The target was a bacterial Smr domain-containing protein: MPKPWKKKQRENDDASAPRTLHTERIVDELDLHGLTGDEAERRLELFLDRIAASDPGGVVRVITGRGAGSATGPVIQPLVREALTGWLRDRVADWAVDVGGGAYLVRVKG

The starting design was a 67-residue minibinder: SREEEAARILRRLIDAGLEANIAPSKMWRLLKAAGEKYGISEEEVGEAHREYRRKMYEKYRREAAAQ

Structure prediction before any mutation:
């Protein structure tokens, strides 16, 4: 073959393309489970800023927990989703729910 | 003007939030609600939230340095 087969172009550049994120190597991980919502938000922003500087375009895992105790529910999970899609969206090139639902995968913008 | 009124509204929210140490997610909801109520664009709401976070972190640094 005179040219290498080009990887099939993604027909959809949707930032939430889950399959691509799930196959990427994770460059770092942030564990927010068990934190207060306020501390989780602060750590999340600092973490994404650091990754944007050190590993732009890198994929990270943000652990939120699944709310194993149904009475307490996952406080962190909705706060992180709101941040990724709202007030931190400038840091987020792509995101998805990790397998099992206790984490998010995030491609960090540089 | 509408632009001047929007700026005053957003600044009042930012100042009140800094005084009360409102978390970024709560401030996001407050600024979005004001945007809906007063017809402030999502772009302006986003800019106000970035300004809020910058000021909040500067306040944190000053307070930490003073201790």
């Amino acid at each position: 073959m005179p040219k290498p087969w080009k990887k099939k172009q993604r027909e959809n550049d949707d930032a939430s393309a889950p399959r691509t994120l799930h196959t990427e190597r994770i460059v770092d991980e942030l564990d927010l489970h068990g934190l207060t919502g306020d501390e989780a938000e602060r750590r999340l922003e600092l973490f994404l800023d650091r990754i944007a500087a050190s590993d732009p375009g890198g994929v990270v895992r943000v652990i939120t927990g699944r709310g194993a105790g149904s009475a307490t529910g996952p406080v962190i999970q909705p706060l992180v989703r709101e941040a990724l899609t709202g007030w931190l969206r400038d840091r987020v090139a792509d995101w998805a729910v990790d397998v099992g639902g206790g984490a998010y995968l995030v491609r960090v913008k540089g | 003007s509408r632009e001047e009124e929007a700026a005053r509204i957003l600044r009042r929210l930012i100042d009140a939030g800094l005084e009360a140490n409102i978390a970024p997610s709560k401030m996001w909801r407050l600024l979005k609600a004001a945007g809906e109520k007063y017809g402030i664009s999502e772009e302006e709401v986003g800019e106000a939230h970035r300004e809020y976070r910058r000021k909040m972190y500067e306040k944190y640094r000053r307070e930490a340095a003073a201790q």

All structures and outcomes here were computed, so even plausible effects on binding remain predictions.

The binder lay against the target with its second and third helices. Its Pro24, Trp28, His49 and Arg53 surrounded Trp87, on a target loop. Binder Ser25 and Tyr57 hydrogen-bonded to target Glu41 and Glu45, respectively, while binder Arg29, Arg50 and Arg53 formed salt bridges with target Glu82, Asp90 and Glu45.

## Step 1: positions 28 and 29

The first step put phenylalanine in place of Trp28 and proline in place of Arg29. This badly hurt predicted binding, leaving no reliable pose. Trp28 had rested on target Glu82, Gly86 and Trp87, and Arg29 had paired with Glu82. A smaller ring, a lost charge or proline's disruption of the helix could each have contributed.

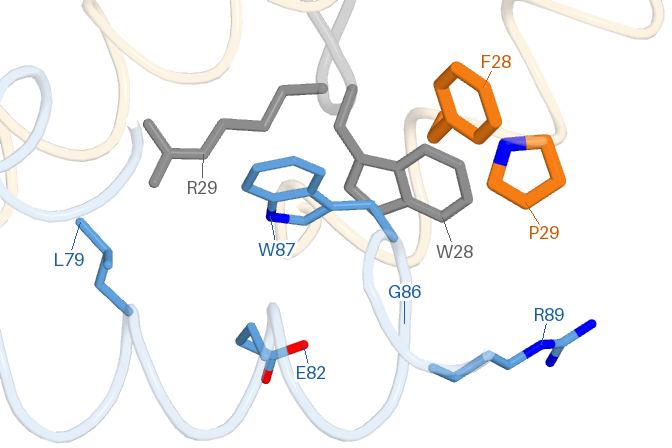
Phe28 and Pro29 near target Glu82 and Trp87, with old side chains gray, new ones orange and target residues blue. These views use one predicted model apiece and draw its polar contacts as dashes; some don't hold up in repeat predictions, and the text doesn't count them.

## Step 2: position 46

With glutamine in place of Gly46, predicted affinity rose. Glycine had made no lasting contact, whereas glutamine reached from the third helix to hydrogen-bond with the target's Gly86 backbone and lie against its Arg89. The amide seemed well suited to exposed loop backbone. This became the parent.

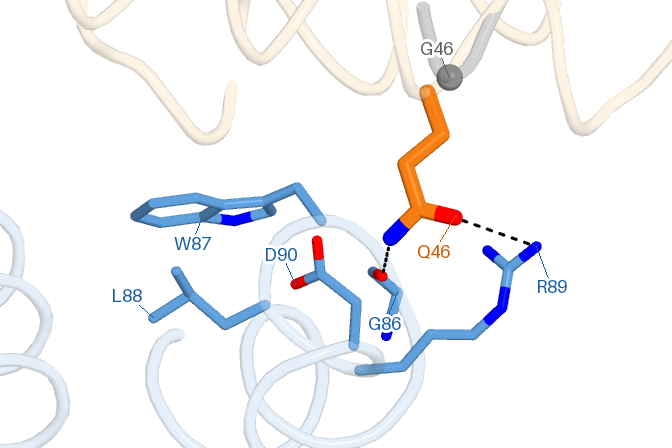
Glutamine in place of Gly46, near target Gly86 and Arg89.

## Step 3: positions 29 and 46

Given lysine in place of Arg29 and aspartate in place of Gln46, the parent remained the better predicted binder. Lysine kept the salt bridge to target Glu82 but lost arginine's packing. Aspartate paired with target Arg89 but gave up the backbone hydrogen bond, so charge pairing apparently could not cover the combined losses.

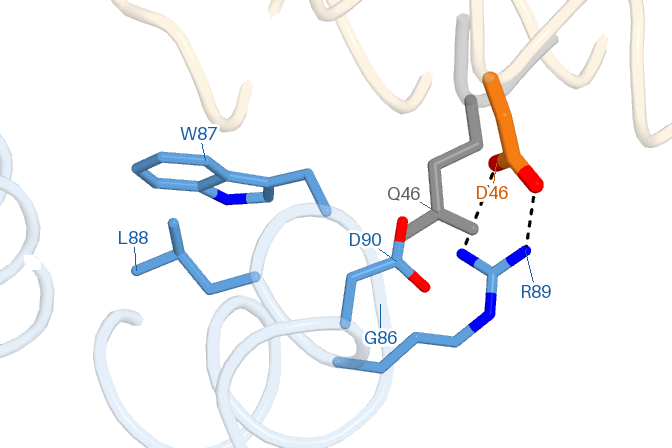
Aspartate in place of Gln46, near target Gly86 and Arg89.

## Step 4: positions 24 and 42

Next came tyrosine in place of Pro24 and aspartate in place of Glu42. Together they greatly helped predicted binding. Tyrosine kept proline's packing on target Glu41 and Trp87, adding contact with target Arg42 and a backbone hydrogen bond to Glu41. Aspartate lost a salt bridge to target Arg89, and binder Tyr57 lost its hydrogen bond, but binder Arg53 no longer lay near the like-charged target Arg91. The ring's wider coverage was a plausible but unisolated cause. Both substitutions entered the parent.

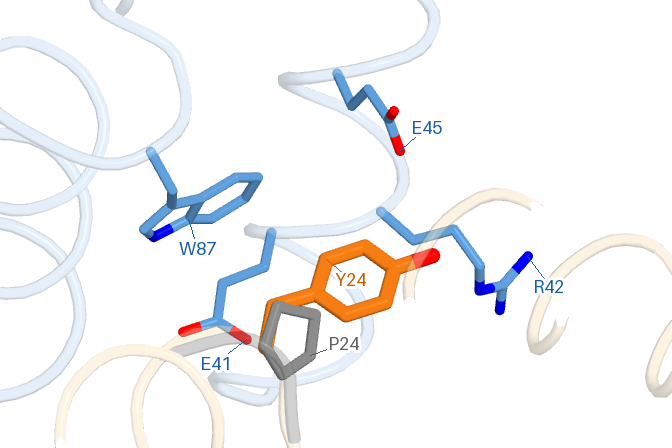
Tyrosine in place of Pro24, near target Glu41, Arg42 and Trp87.

## Step 5: positions 42 and 60

With glutamate in place of Asp42 and tryptophan in place of Tyr60, predicted affinity stayed put. Glutamate restored the bridge to target Arg89, and tryptophan packed on target Arg42, which tyrosine had only grazed. These added contacts brought no evident benefit, and neither substitution was kept.

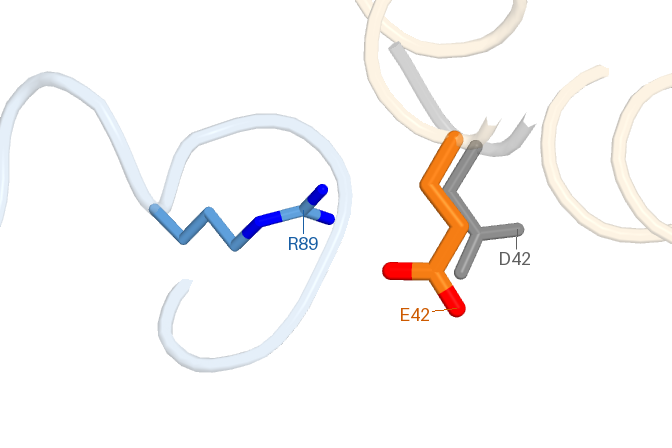
Glutamate in place of Asp42, beside target Arg89.

## Step 6: position 24

When leucine went in place of Tyr24, the parent was the better binder in the model. Leucine still touched target Glu41 and Trp87, but the contact with target Arg42 and the backbone hydrogen bond disappeared, and binder Arg53 again approached target Arg91. This suggested that tyrosine's broad ring offered more than hydrophobicity alone.

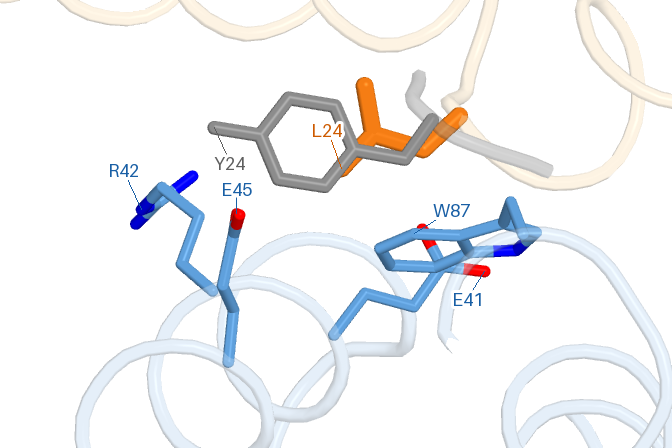
Leucine in place of Tyr24, near target Glu41, Arg42 and Trp87.

## Step 7: position 42

This step put tyrosine in place of Asp42. It hurt predicted binding. Tyrosine packed on and hydrogen-bonded to target Arg89, which aspartate had scarcely reached, while binder Gln46 lost its packing on target Trp87. The contacts did not clearly explain the decline.

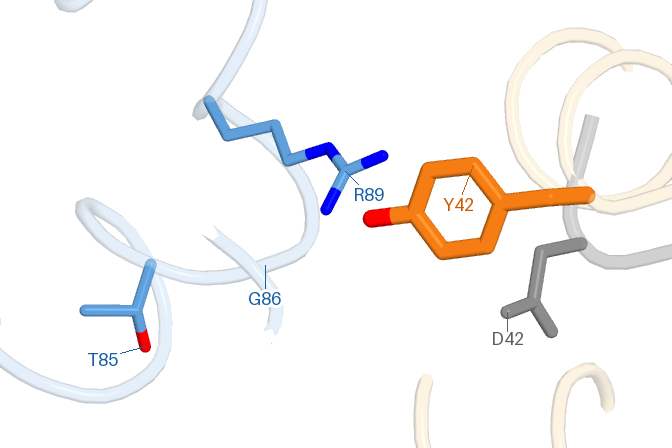
Tyrosine in place of Asp42, near target Gly86 and Arg89.

## Step 8: positions 28 and 53

With phenylalanine in place of Trp28 and lysine in place of Arg53, expected affinity fell sharply, and no dependable pose emerged. Both original residues had packed on target Trp87, and Arg53 had also linked that residue's backbone to target Glu45. Lysine probably could not reproduce arginine's spread of hydrogen bonds, though the smaller ring at 28 might equally have been responsible.

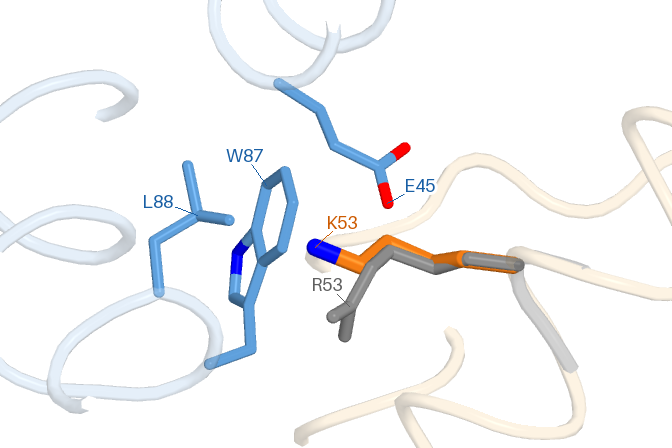
Lysine in place of Arg53, overlaid on the parent's pose near target Glu45 and Trp87.

## Step 9: position 46

With tyrosine in place of Gln46, the variant matched the parent as a predicted binder. Glutamine's hydrogen bonds to target Arg89 and the Trp87 backbone gave way to packing and a hydrogen bond on target Asp90, which lost its bridge to binder Arg50. The exchange looked roughly even, and glutamine stayed.

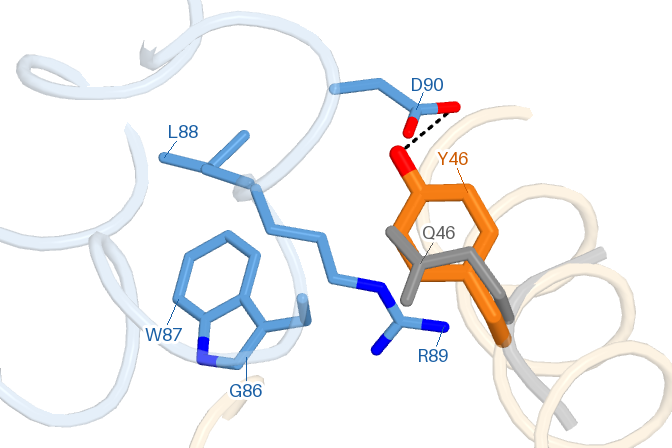
Tyrosine in place of Gln46, near target Trp87, Arg89 and Asp90.

## Step 10: positions 49 and 53

Here tryptophan went in place of His49 and asparagine in place of Arg53. Predicted binding suffered greatly, and the model could not place the binder with confidence. Both original side chains had touched target Trp87. Tryptophan may have crowded it, or the short, neutral asparagine may have failed to reach target Glu45.

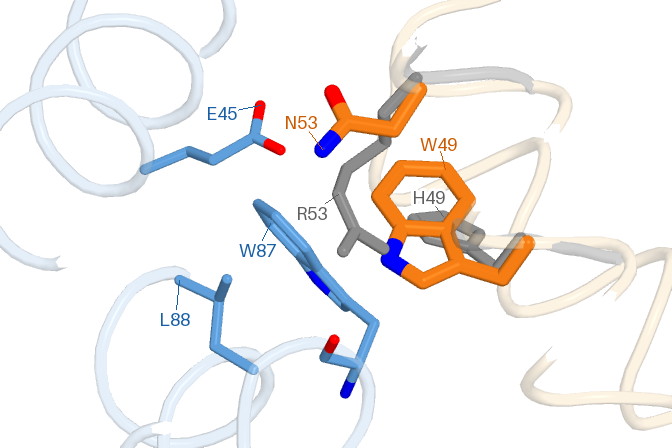
Trp49 and Asn53, overlaid on the parent's pose near target Glu45 and Trp87.

## Step 11: positions 23 and 60

With valine in place of Ala23 and leucine in place of Tyr60, predicted affinity dropped steeply. Valine, in a binder loop, pressed on target Asp38, which alanine had only brushed. Leucine lost tyrosine's faint contact with target Arg42, and binder Gln46 stopped packing on target Trp87. A greasy group against a carboxylate may have been costly, but these modest changes hardly explained so large a fall.

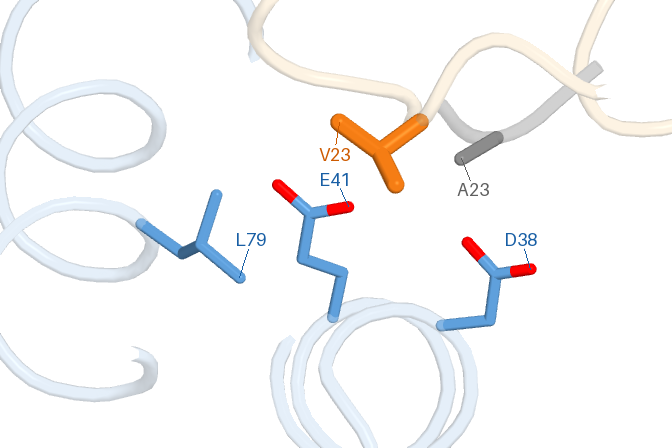
Valine in place of Ala23, near target Asp38 and Glu41.

## Step 12: positions 23 and 25

Once serine went in place of Ala23 and threonine in place of Ser25, the parent was outperformed in predicted binding. Ser23, like alanine, only skimmed target Asp38 and Glu41. Thr25 preserved both the backbone and side-chain hydrogen bonds to Glu41 and added packing on target Leu79. Its extra methyl offered a likely explanation, although it was not tested alone. This pair entered the parent.

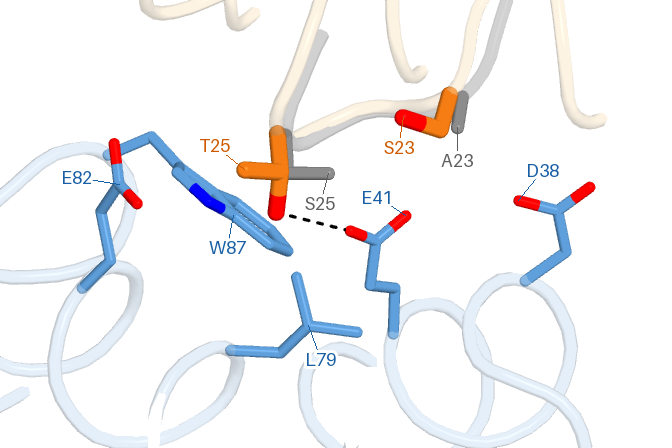
Ser23 and Thr25 near target Asp38, Glu41 and Leu79.

## Step 13: positions 42 and 46

Then came tryptophan in place of Asp42 and phenylalanine in place of Gln46. Predicted binding was essentially unchanged. Tryptophan lay against target Arg89, and phenylalanine against target Trp87 and Asp90. This packing seemed to offset the loss of glutamine's hydrogen bonds to the loop, and the parent was retained.

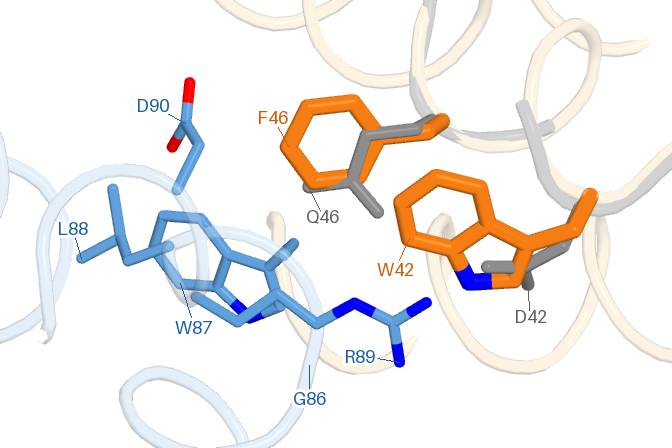
Trp42 and Phe46 near target Trp87, Arg89 and Asp90.

## Step 14: positions 25 and 29

With aspartate in place of Thr25 and tyrosine in place of Arg29, expected affinity plunged, leaving no trustworthy pose. Aspartate would have faced the like-charged target Glu41, threonine's hydrogen-bond partner, while tyrosine could not replace the salt bridge to target Glu82. Both plausibly clashed with the needs of this acidic patch.

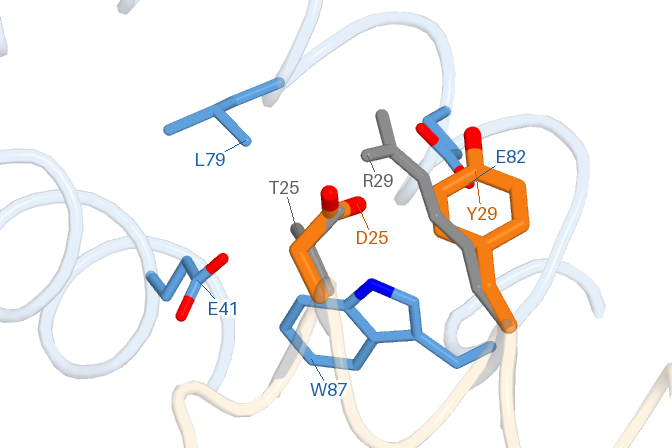
Asp25 and Tyr29, overlaid on the parent's pose near target Glu41 and Glu82.

## Step 15: position 42

When tyrosine went in place of Asp42 on the current parent, the two designs were matched in predicted binding. Tyrosine again engaged target Arg89 and now also touched Lys3 and Trp5 near the target's N-terminus. Meanwhile, binder Gln46 lost hydrogen bonds and binder Arg50 lost its salt bridge. The gains and losses may have cancelled, in contrast to step 7, and aspartate stayed.

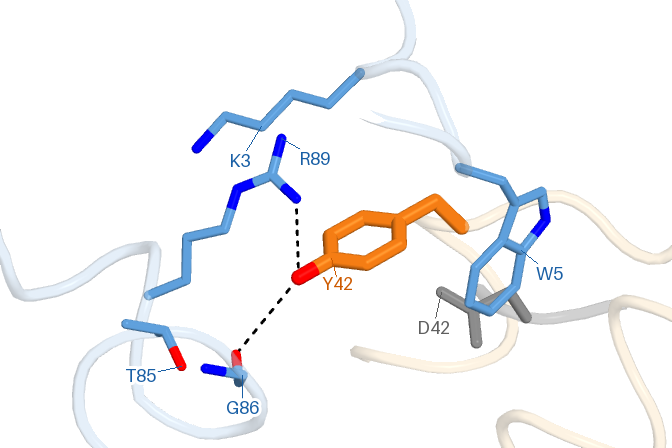
Tyrosine in place of Asp42, near target Lys3, Trp5 and Arg89.

## Step 16: position 25

This step put leucine in place of Thr25. It hurt predicted binding. The backbone hydrogen bond to target Glu41 survived, but the side-chain bond was lost. Leucine packed on target Glu82 instead of Leu79, and binder Arg29 lost its bridge to Glu82. The site appeared to prefer a compact side chain with a hydroxyl.

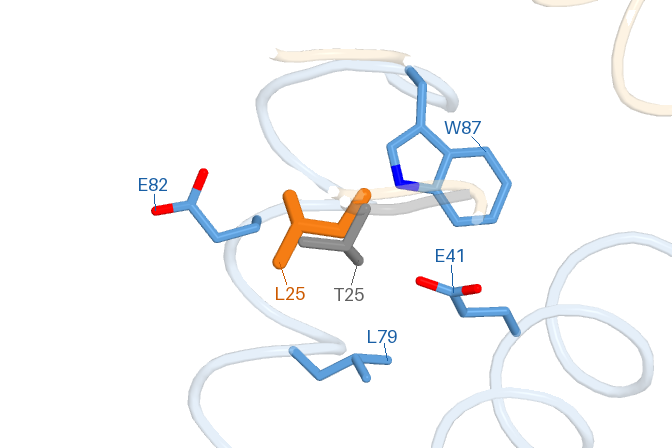
Leucine in place of Thr25, near target Glu41, Leu79 and Glu82.

## What the predictions favored

The best design came from step 12: SREEEAARILRRLIDAGLEANISYTKMWRLLKAAGEKYGISDEEVQEAHREYRRKMYEKYRREAAAQ

It carried Ser23, Tyr24, Thr25, Asp42 and Gln46, had a confidently modelled interface, and was predicted to bind far better than the start.

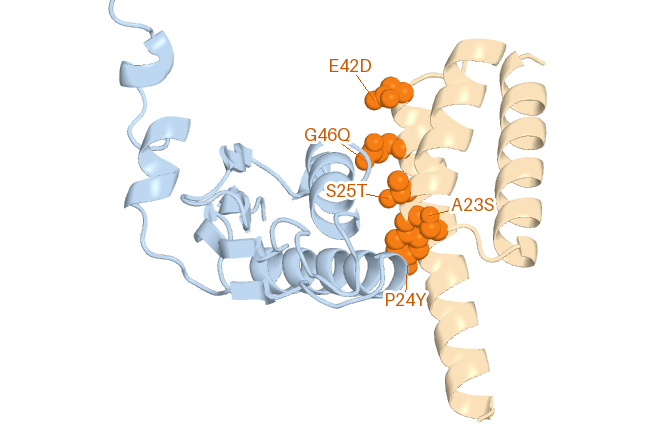
The final complex, with the target pale blue, the binder pale orange and side chains differing from the start as orange spheres.

The predictions favored enclosing target Trp87 with binder Tyr24, Trp28, His49 and Arg53, with tyrosine's ring also reaching target Arg42. They favored a small hydroxyl-bearing residue at binder position 25, with threonine serving both target Glu41 and Leu79, and arginines at 29 and 53 facing target Glu82 and Glu45. Position 46 benefited from a side chain reaching the target loop, whether glutamine or an aromatic ring. Extra contacts from position 42 brought no predicted gain.

The substitutions to avoid were leucine at 24 or 25 and, on evidence from paired changes only, acids at 25 or 46, valine at 23 with leucine at 60, and replacements of binder Trp28, Arg29, His49 or Arg53.